# Designing a minibinder against an FrmR-family regulator

Our target is a bacterial DNA-binding transcriptional regulator of the FrmR family. The site is almost entirely helical, mixing leucines and methionines with charged side chains.

Target sequence: MTTRGYTATKAQLTTRLRRIEGQVRGIEKMVEEDRYCIDILTQIGAIQAALDKVGLGLLDGHARHCMREGAADGRSDEMTEEMMGAVGRLLRRG

We begin with an 89-residue minibinder that meets this site through helix 1, the following loop and helix 3.

Starting design: GLPPLSPEGLAESISEFTRFIDRIPDDQAKNPTPAQMAEVDRHLGRLVEMRDFFEANADDPRNREAKADAEAYVAIALRHFGISPDRLR

All the structures and binding effects we discuss are computed, and none is measured. Swaps always refer to the binder, and each mutant is made from and compared with the incumbent, the best design so far.

## The faces of helices 1 and 3

Our first mutant, Y73W, is predicted to impair binding severely. The tyrosine, in helix 3, rests against target L56 and L59, while the tryptophan version yields no reliable model of the complex. The larger ring may simply not fit.

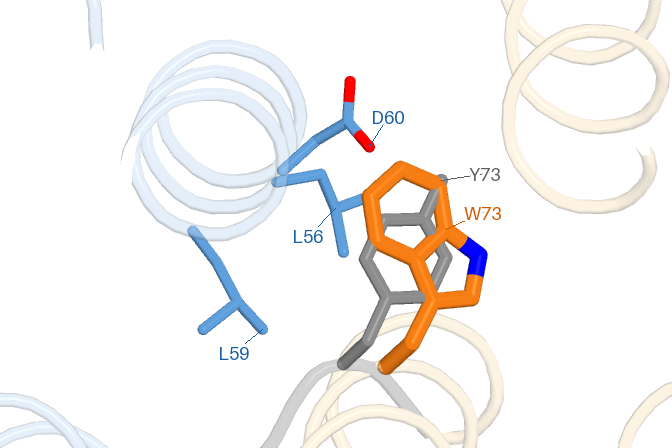
Y73W beside target L56, L59 and D60, with the old side chain gray, the new one orange and target residues blue. The close-ups each come from a single predicted structure, whose polar contacts are dashed; the text follows the consensus of the predictions, so the two can differ.

S15R, in helix 1, is predicted to be harmless but no help. Serine hydrogen-bonds to target D60 and R64. Arginine instead lies against target R64, where the added packing may offset the lost bonds and the meeting of like charges. We keep the serine.

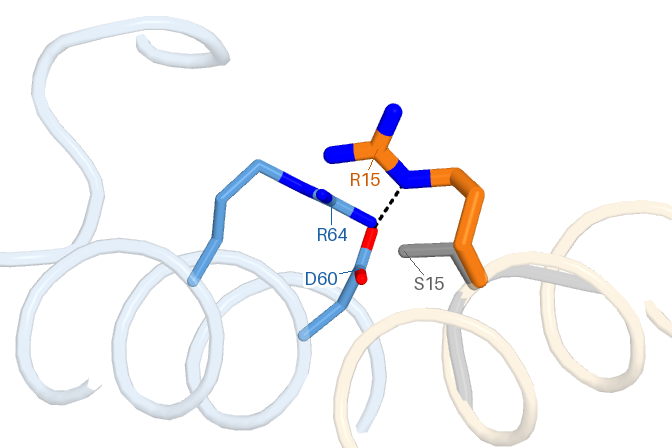
S15R with target D60 and R64.

With R62E/E65Q/Y73E, all in helix 3, we expect a weaker binder. Position 62 hardly reaches the target either way. Q65 exchanges a hydrogen bond to target S76 for one to H62, and E73 keeps target L59 but loses L56. A charge in place of a ring among leucines is a plausible culprit, though the swaps are not separated.

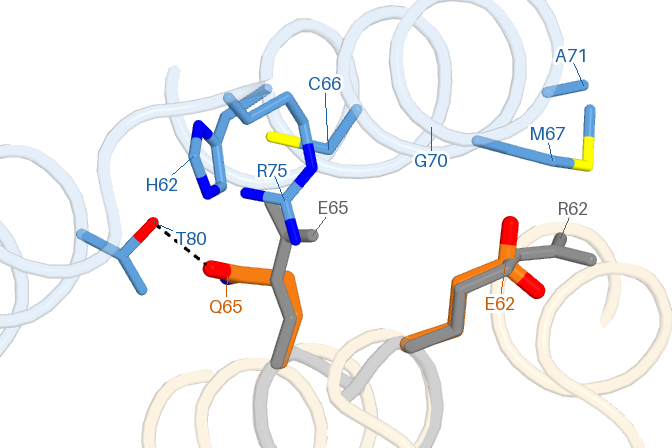
E65Q and R62E near target H62, M67, A71 and T80.

P7H/E12D/T18Y, in helix 1, is predicted to improve binding. H7, like the proline, only grazes target M67. D12 makes a salt bridge to target R64 that the glutamate lacked, and Y18 lies across target L56, G57 and D60, a surface the threonine scarcely reached. Binder Y73 also gains a hydrogen bond to the backbone of target L56. We cannot divide the credit, and all three swaps enter the new incumbent.

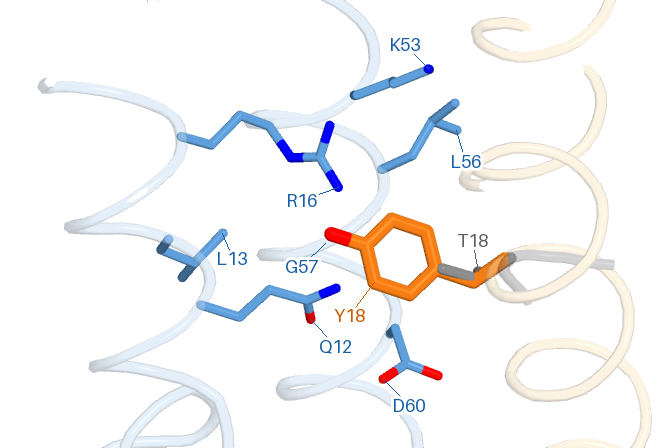
T18Y among target residues including L56, G57 and D60.

A68P is predicted to bind far more weakly. The alanine sits against target M84, and proline touches T80 as well, but binder R64 loses its salt bridge to target D77 and binder A72 leaves target V87. Proline lacks a backbone amide hydrogen, so it probably distorts helix 3.

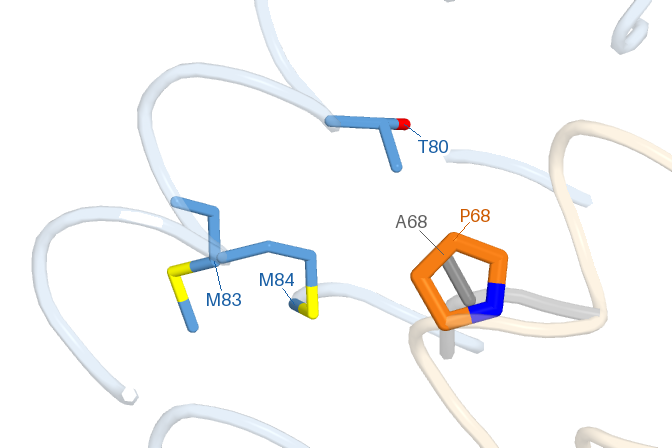
A68P with target T80, M83 and M84.

The pair S15L/P61E is predicted to be harmful. Leucine gives up the serine's hydrogen bonds to target D60 and R64 and makes little contact in return. In helix 3, E61 reaches target A71, G74 and S76, much more than the proline did, but brings its negative charge close to target D77. Either swap could be responsible.

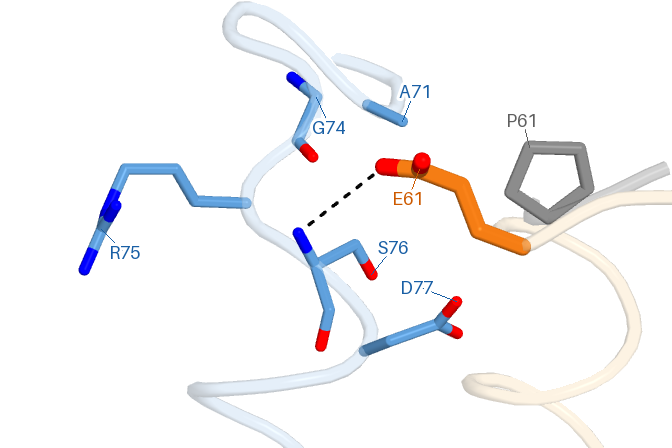
P61E near target A71, G74, S76 and D77.

Y73W, now in the updated incumbent, is again predicted to impair binding severely. This time we can see the contacts: tryptophan retains target L56 and L59, including the backbone hydrogen bond, but loses the tyrosine's packing on target D60. That modest loss hardly explains the size of the effect, although excess bulk would fit both attempts.

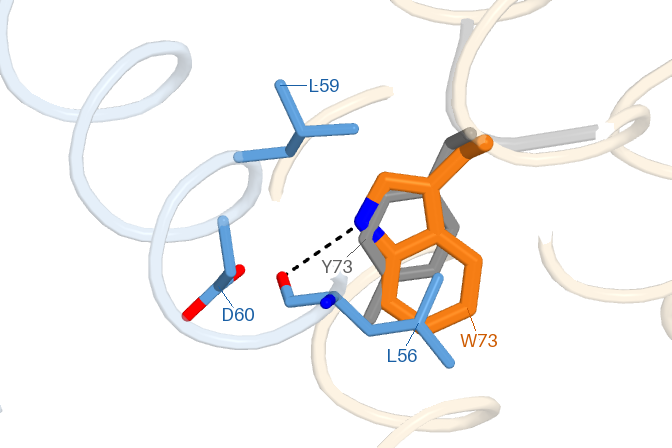
Y73W with target L56, L59 and D60.

For A11V/Y18T/G82N, predicted binding is essentially unchanged. V11 adds target A63 to the alanine's contacts with R64 and M67. T18 replaces the ring's packing with a hydrogen bond to target D60, and loop position 82 stays clear of the target. So the tyrosine is dispensable, at least in this combination. The incumbent stays.

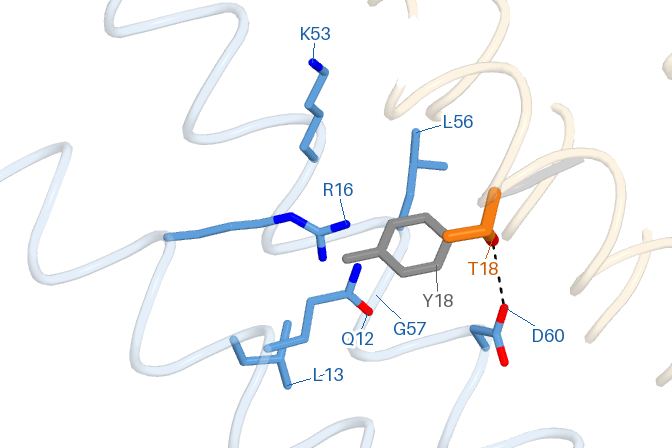
Y18T among target residues including L56, G57 and D60.

## Charged contacts around the rim

R23A/R62A is expected to be a weaker binder. Position 23, in helix 1, has no lasting target contact before or after. Binder R62, however, lies against target G70 and A71, and alanine only brushes A71. That loss may matter, as may removing positive charge from an acidic binder.

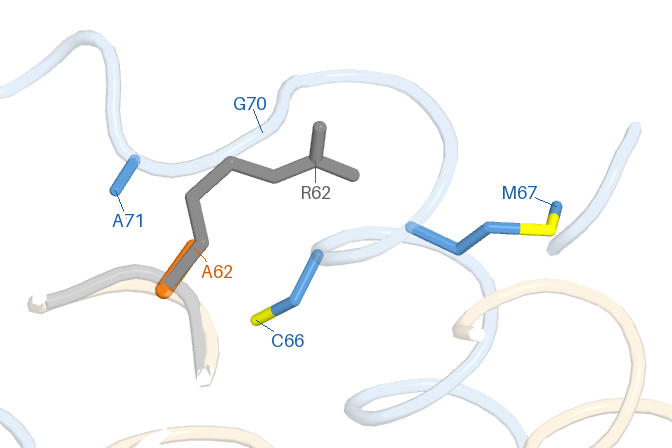
R62A with target C66, M67, G70 and A71.

Even the conservative R64K is predicted to impair binding. This helix 3 arginine forms a salt bridge with target D77, which lysine barely reaches. Charge alone seems insufficient here, and the longer reach and forked tip of arginine probably make the difference.

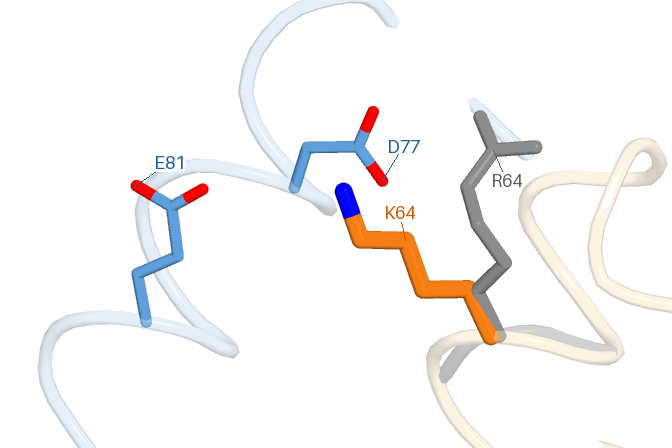
R64K with target D77 and E81.

A68K/R79F is predicted to be very harmful, and no dependable bound structure emerges. In the incumbent, A68 fits against target M84, while R79, farther along helix 3, forms a salt bridge with target D52 and a hydrogen bond to the backbone of L90. Phenylalanine can make neither interaction, and lysine puts a long, charged chain on a greasy contact. Both are suspects.

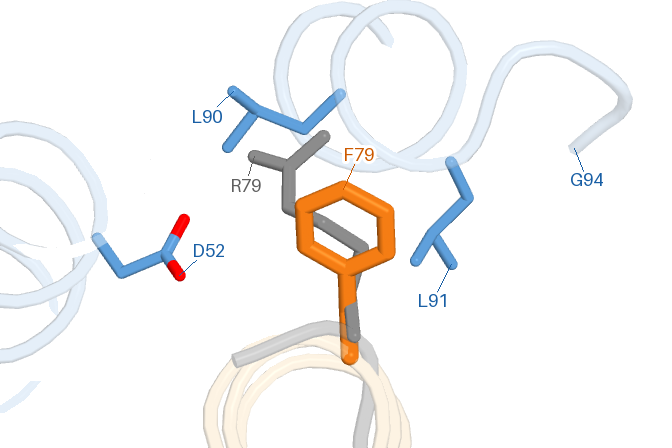
R79F with target D52, L90, L91 and G94.

In the loop after helix 1, D26E is predicted to weaken binding. Both acids pair with target K53 and touch A49 and A50. The glutamate trades contact with target A46 for packing on K53, and binder Y73 loses target D60. The shorter acid apparently seats the loop better.

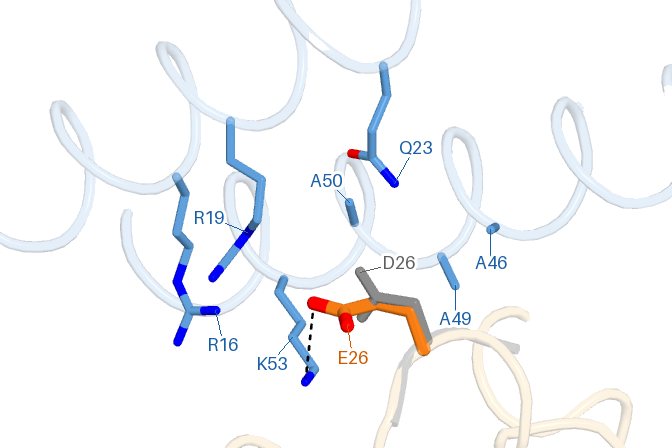
D26E near target A46, A49, A50 and K53.

## Around target K53 and L56

We expect a much weaker binder from I21F/A77S. F21, in helix 1, packs on target K53 and L56 just as isoleucine does, and S77, in helix 3, grazes L56 just as alanine does. Yet binder Y73 loses its hydrogen bond to target L56 and its contact with D60, and binder I76 leaves target L59. Added bulk may be shifting helix 3, though we cannot say through which swap.

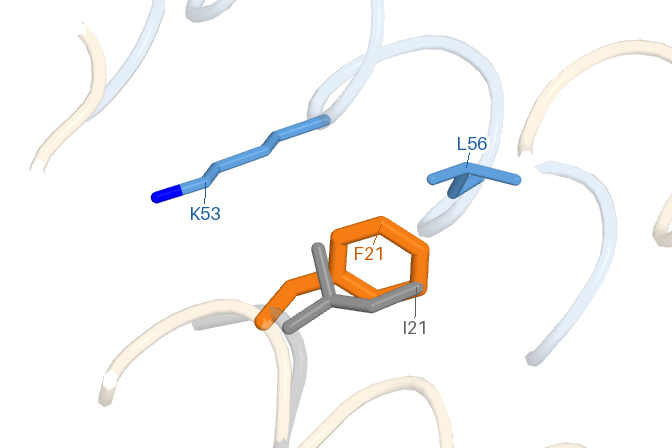
I21F with target K53 and L56.

I21N/D27T is also predicted to bind more weakly. N21 has a backbone hydrogen bond to target K53 but loses the isoleucine's packing on K53 and L56. Loop position 27 remains on the fringe of target A46. The missing hydrophobic contact is the likelier cause.

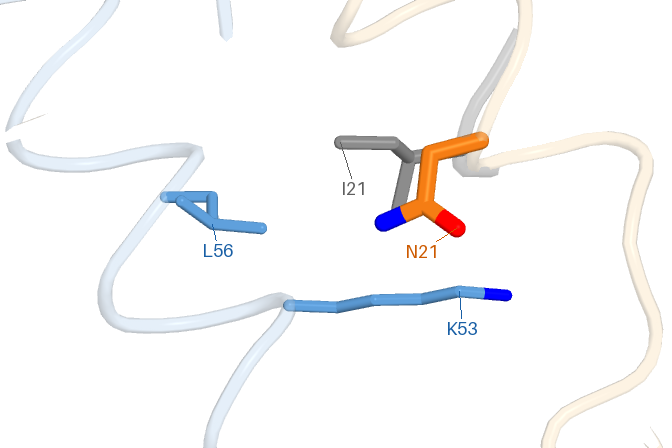
I21N with target K53 and L56.

On its own, A77L is predicted to impair binding drastically, leaving no credible pose. The alanine only just touches target L56, so we might imagine room to fill. More likely, this is a tight spot, either at the interface or within the binder's own fold.

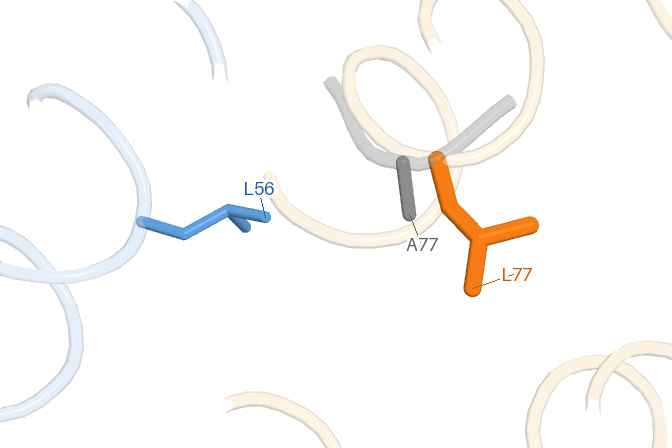
A77L with target L56.

A77E is likewise predicted to be very harmful, again without a trustworthy complex. It adds both size and charge beside target L56. Since a greasy and a charged replacement fare alike, lack of space is the simplest reading.

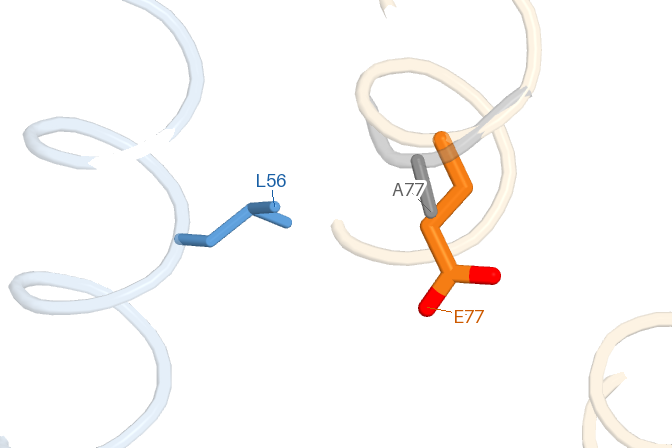
A77E with target L56.

## The loop and the surface around target M67

E8V/D26E/P61L is predicted to bind far more weakly. V8, in helix 1, settles on target M67, and L61 on target D77, T80 and E81, where the old residues had only glancing contacts. E26 again keeps the salt bridge to target K53 and loses A46. Meanwhile, binder A72 leaves target M84. D26E alone carries a predicted cost, and the other swaps may add to it despite their new packing.

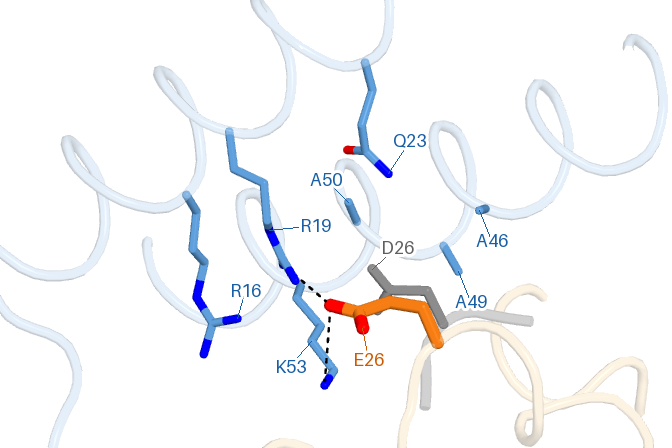
D26E with target residues including A46, A49, A50 and K53.

D69L/Y73F, in helix 3, is predicted to bind more tightly. D69 offers a hydrogen bond to target H62, whereas leucine nestles among target H62, A63, M67 and M83. F73 keeps target L56 and L59 while giving up the backbone hydrogen bond and the contact with D60. In helix 1, binder D12 now pairs with target R68. A better match to the methionine surface probably outweighs the lost polar bonds, though neither swap is tested alone. Both pass into the new incumbent.

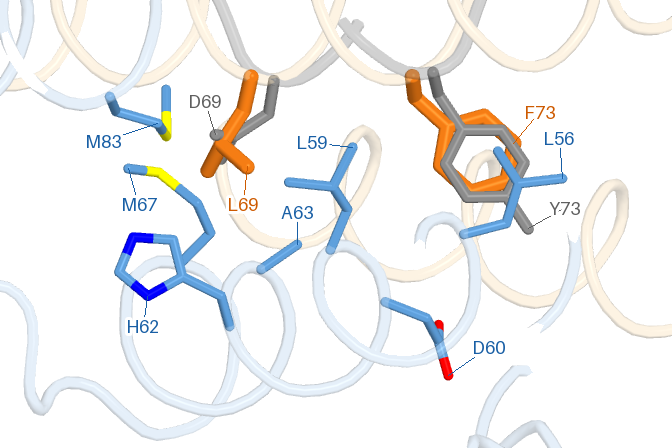
D69L and Y73F with target L56, L59, H62, A63, M67 and M83.

One helical turn from position 69, E65L is predicted to be helpful. The glutamate rests on target M67, while leucine spreads over target C66, M67, S76, M79 and T80. This swap stands alone, so it earns the credit, probably by covering a largely nonpolar patch without burying a charge. We carry it forward.

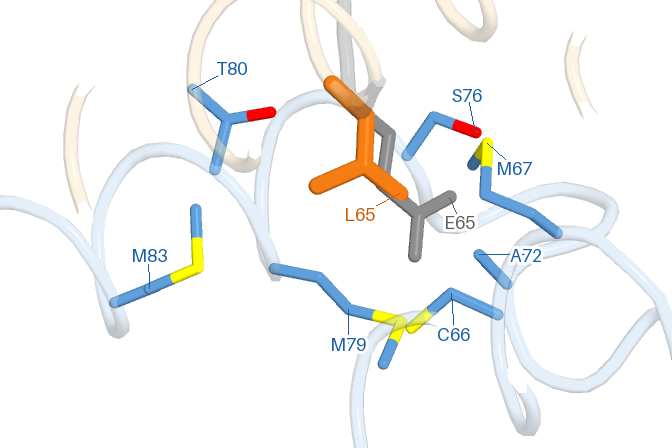
E65L among target C66, M67, S76, M79 and T80.

## What this target wants

That last mutant is our best design. It differs from the start by P7H/E12D/T18Y/E65L/D69L/Y73F and is expected to be a much stronger binder, with a confidently modelled interface.

Final design: GLPPLSHEGLADSISEFYRFIDRIPDDQAKNPTPAQMAEVDRHLGRLVEMRDFFEANADDPRNRLAKALAEAFVAIALRHFGISPDRLR

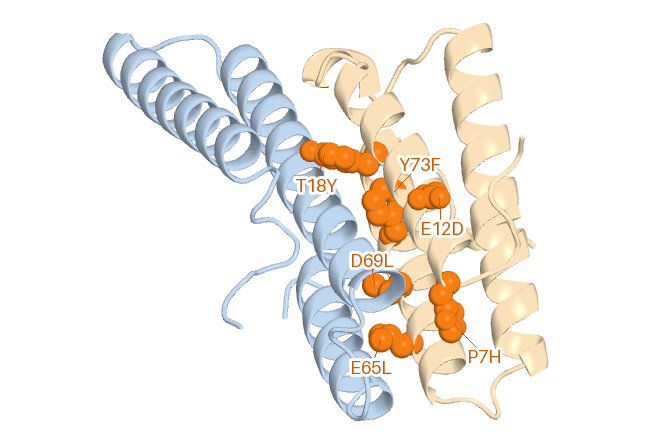
The final complex, with the target pale blue, the binder pale orange and side chains that differ from the start as orange spheres.

The predictions favor a hydrophobic stripe along binder helix 3. Leucines at 65 and 69 cover the patch around target M67, M79 and M83, F73 meets target L56 and L59, and A68, A72 and I76 continue the stripe over target M84 and V87. From helix 1, binder I21 and Y18 close in on target L56, although threonine can serve at 18 alongside other swaps.

Around that stripe, the models favor charges with the right reach. Binder R64 pairs with target D77, and binder D26 with target K53, and each does better than its closest chemical relative. Binder D12, D22 and R79 pair with target R68, R16 and D52 respectively, though their contributions are not isolated.

What the predictions disfavor is tryptophan at binder position 73, proline at 68, and leucine or glutamate in place of A77. Extra contacts are not enough: the favored design covers the target's greasy surface with moderately sized nonpolar side chains, stays small where space seems tight, and keeps its salt bridges around the edge.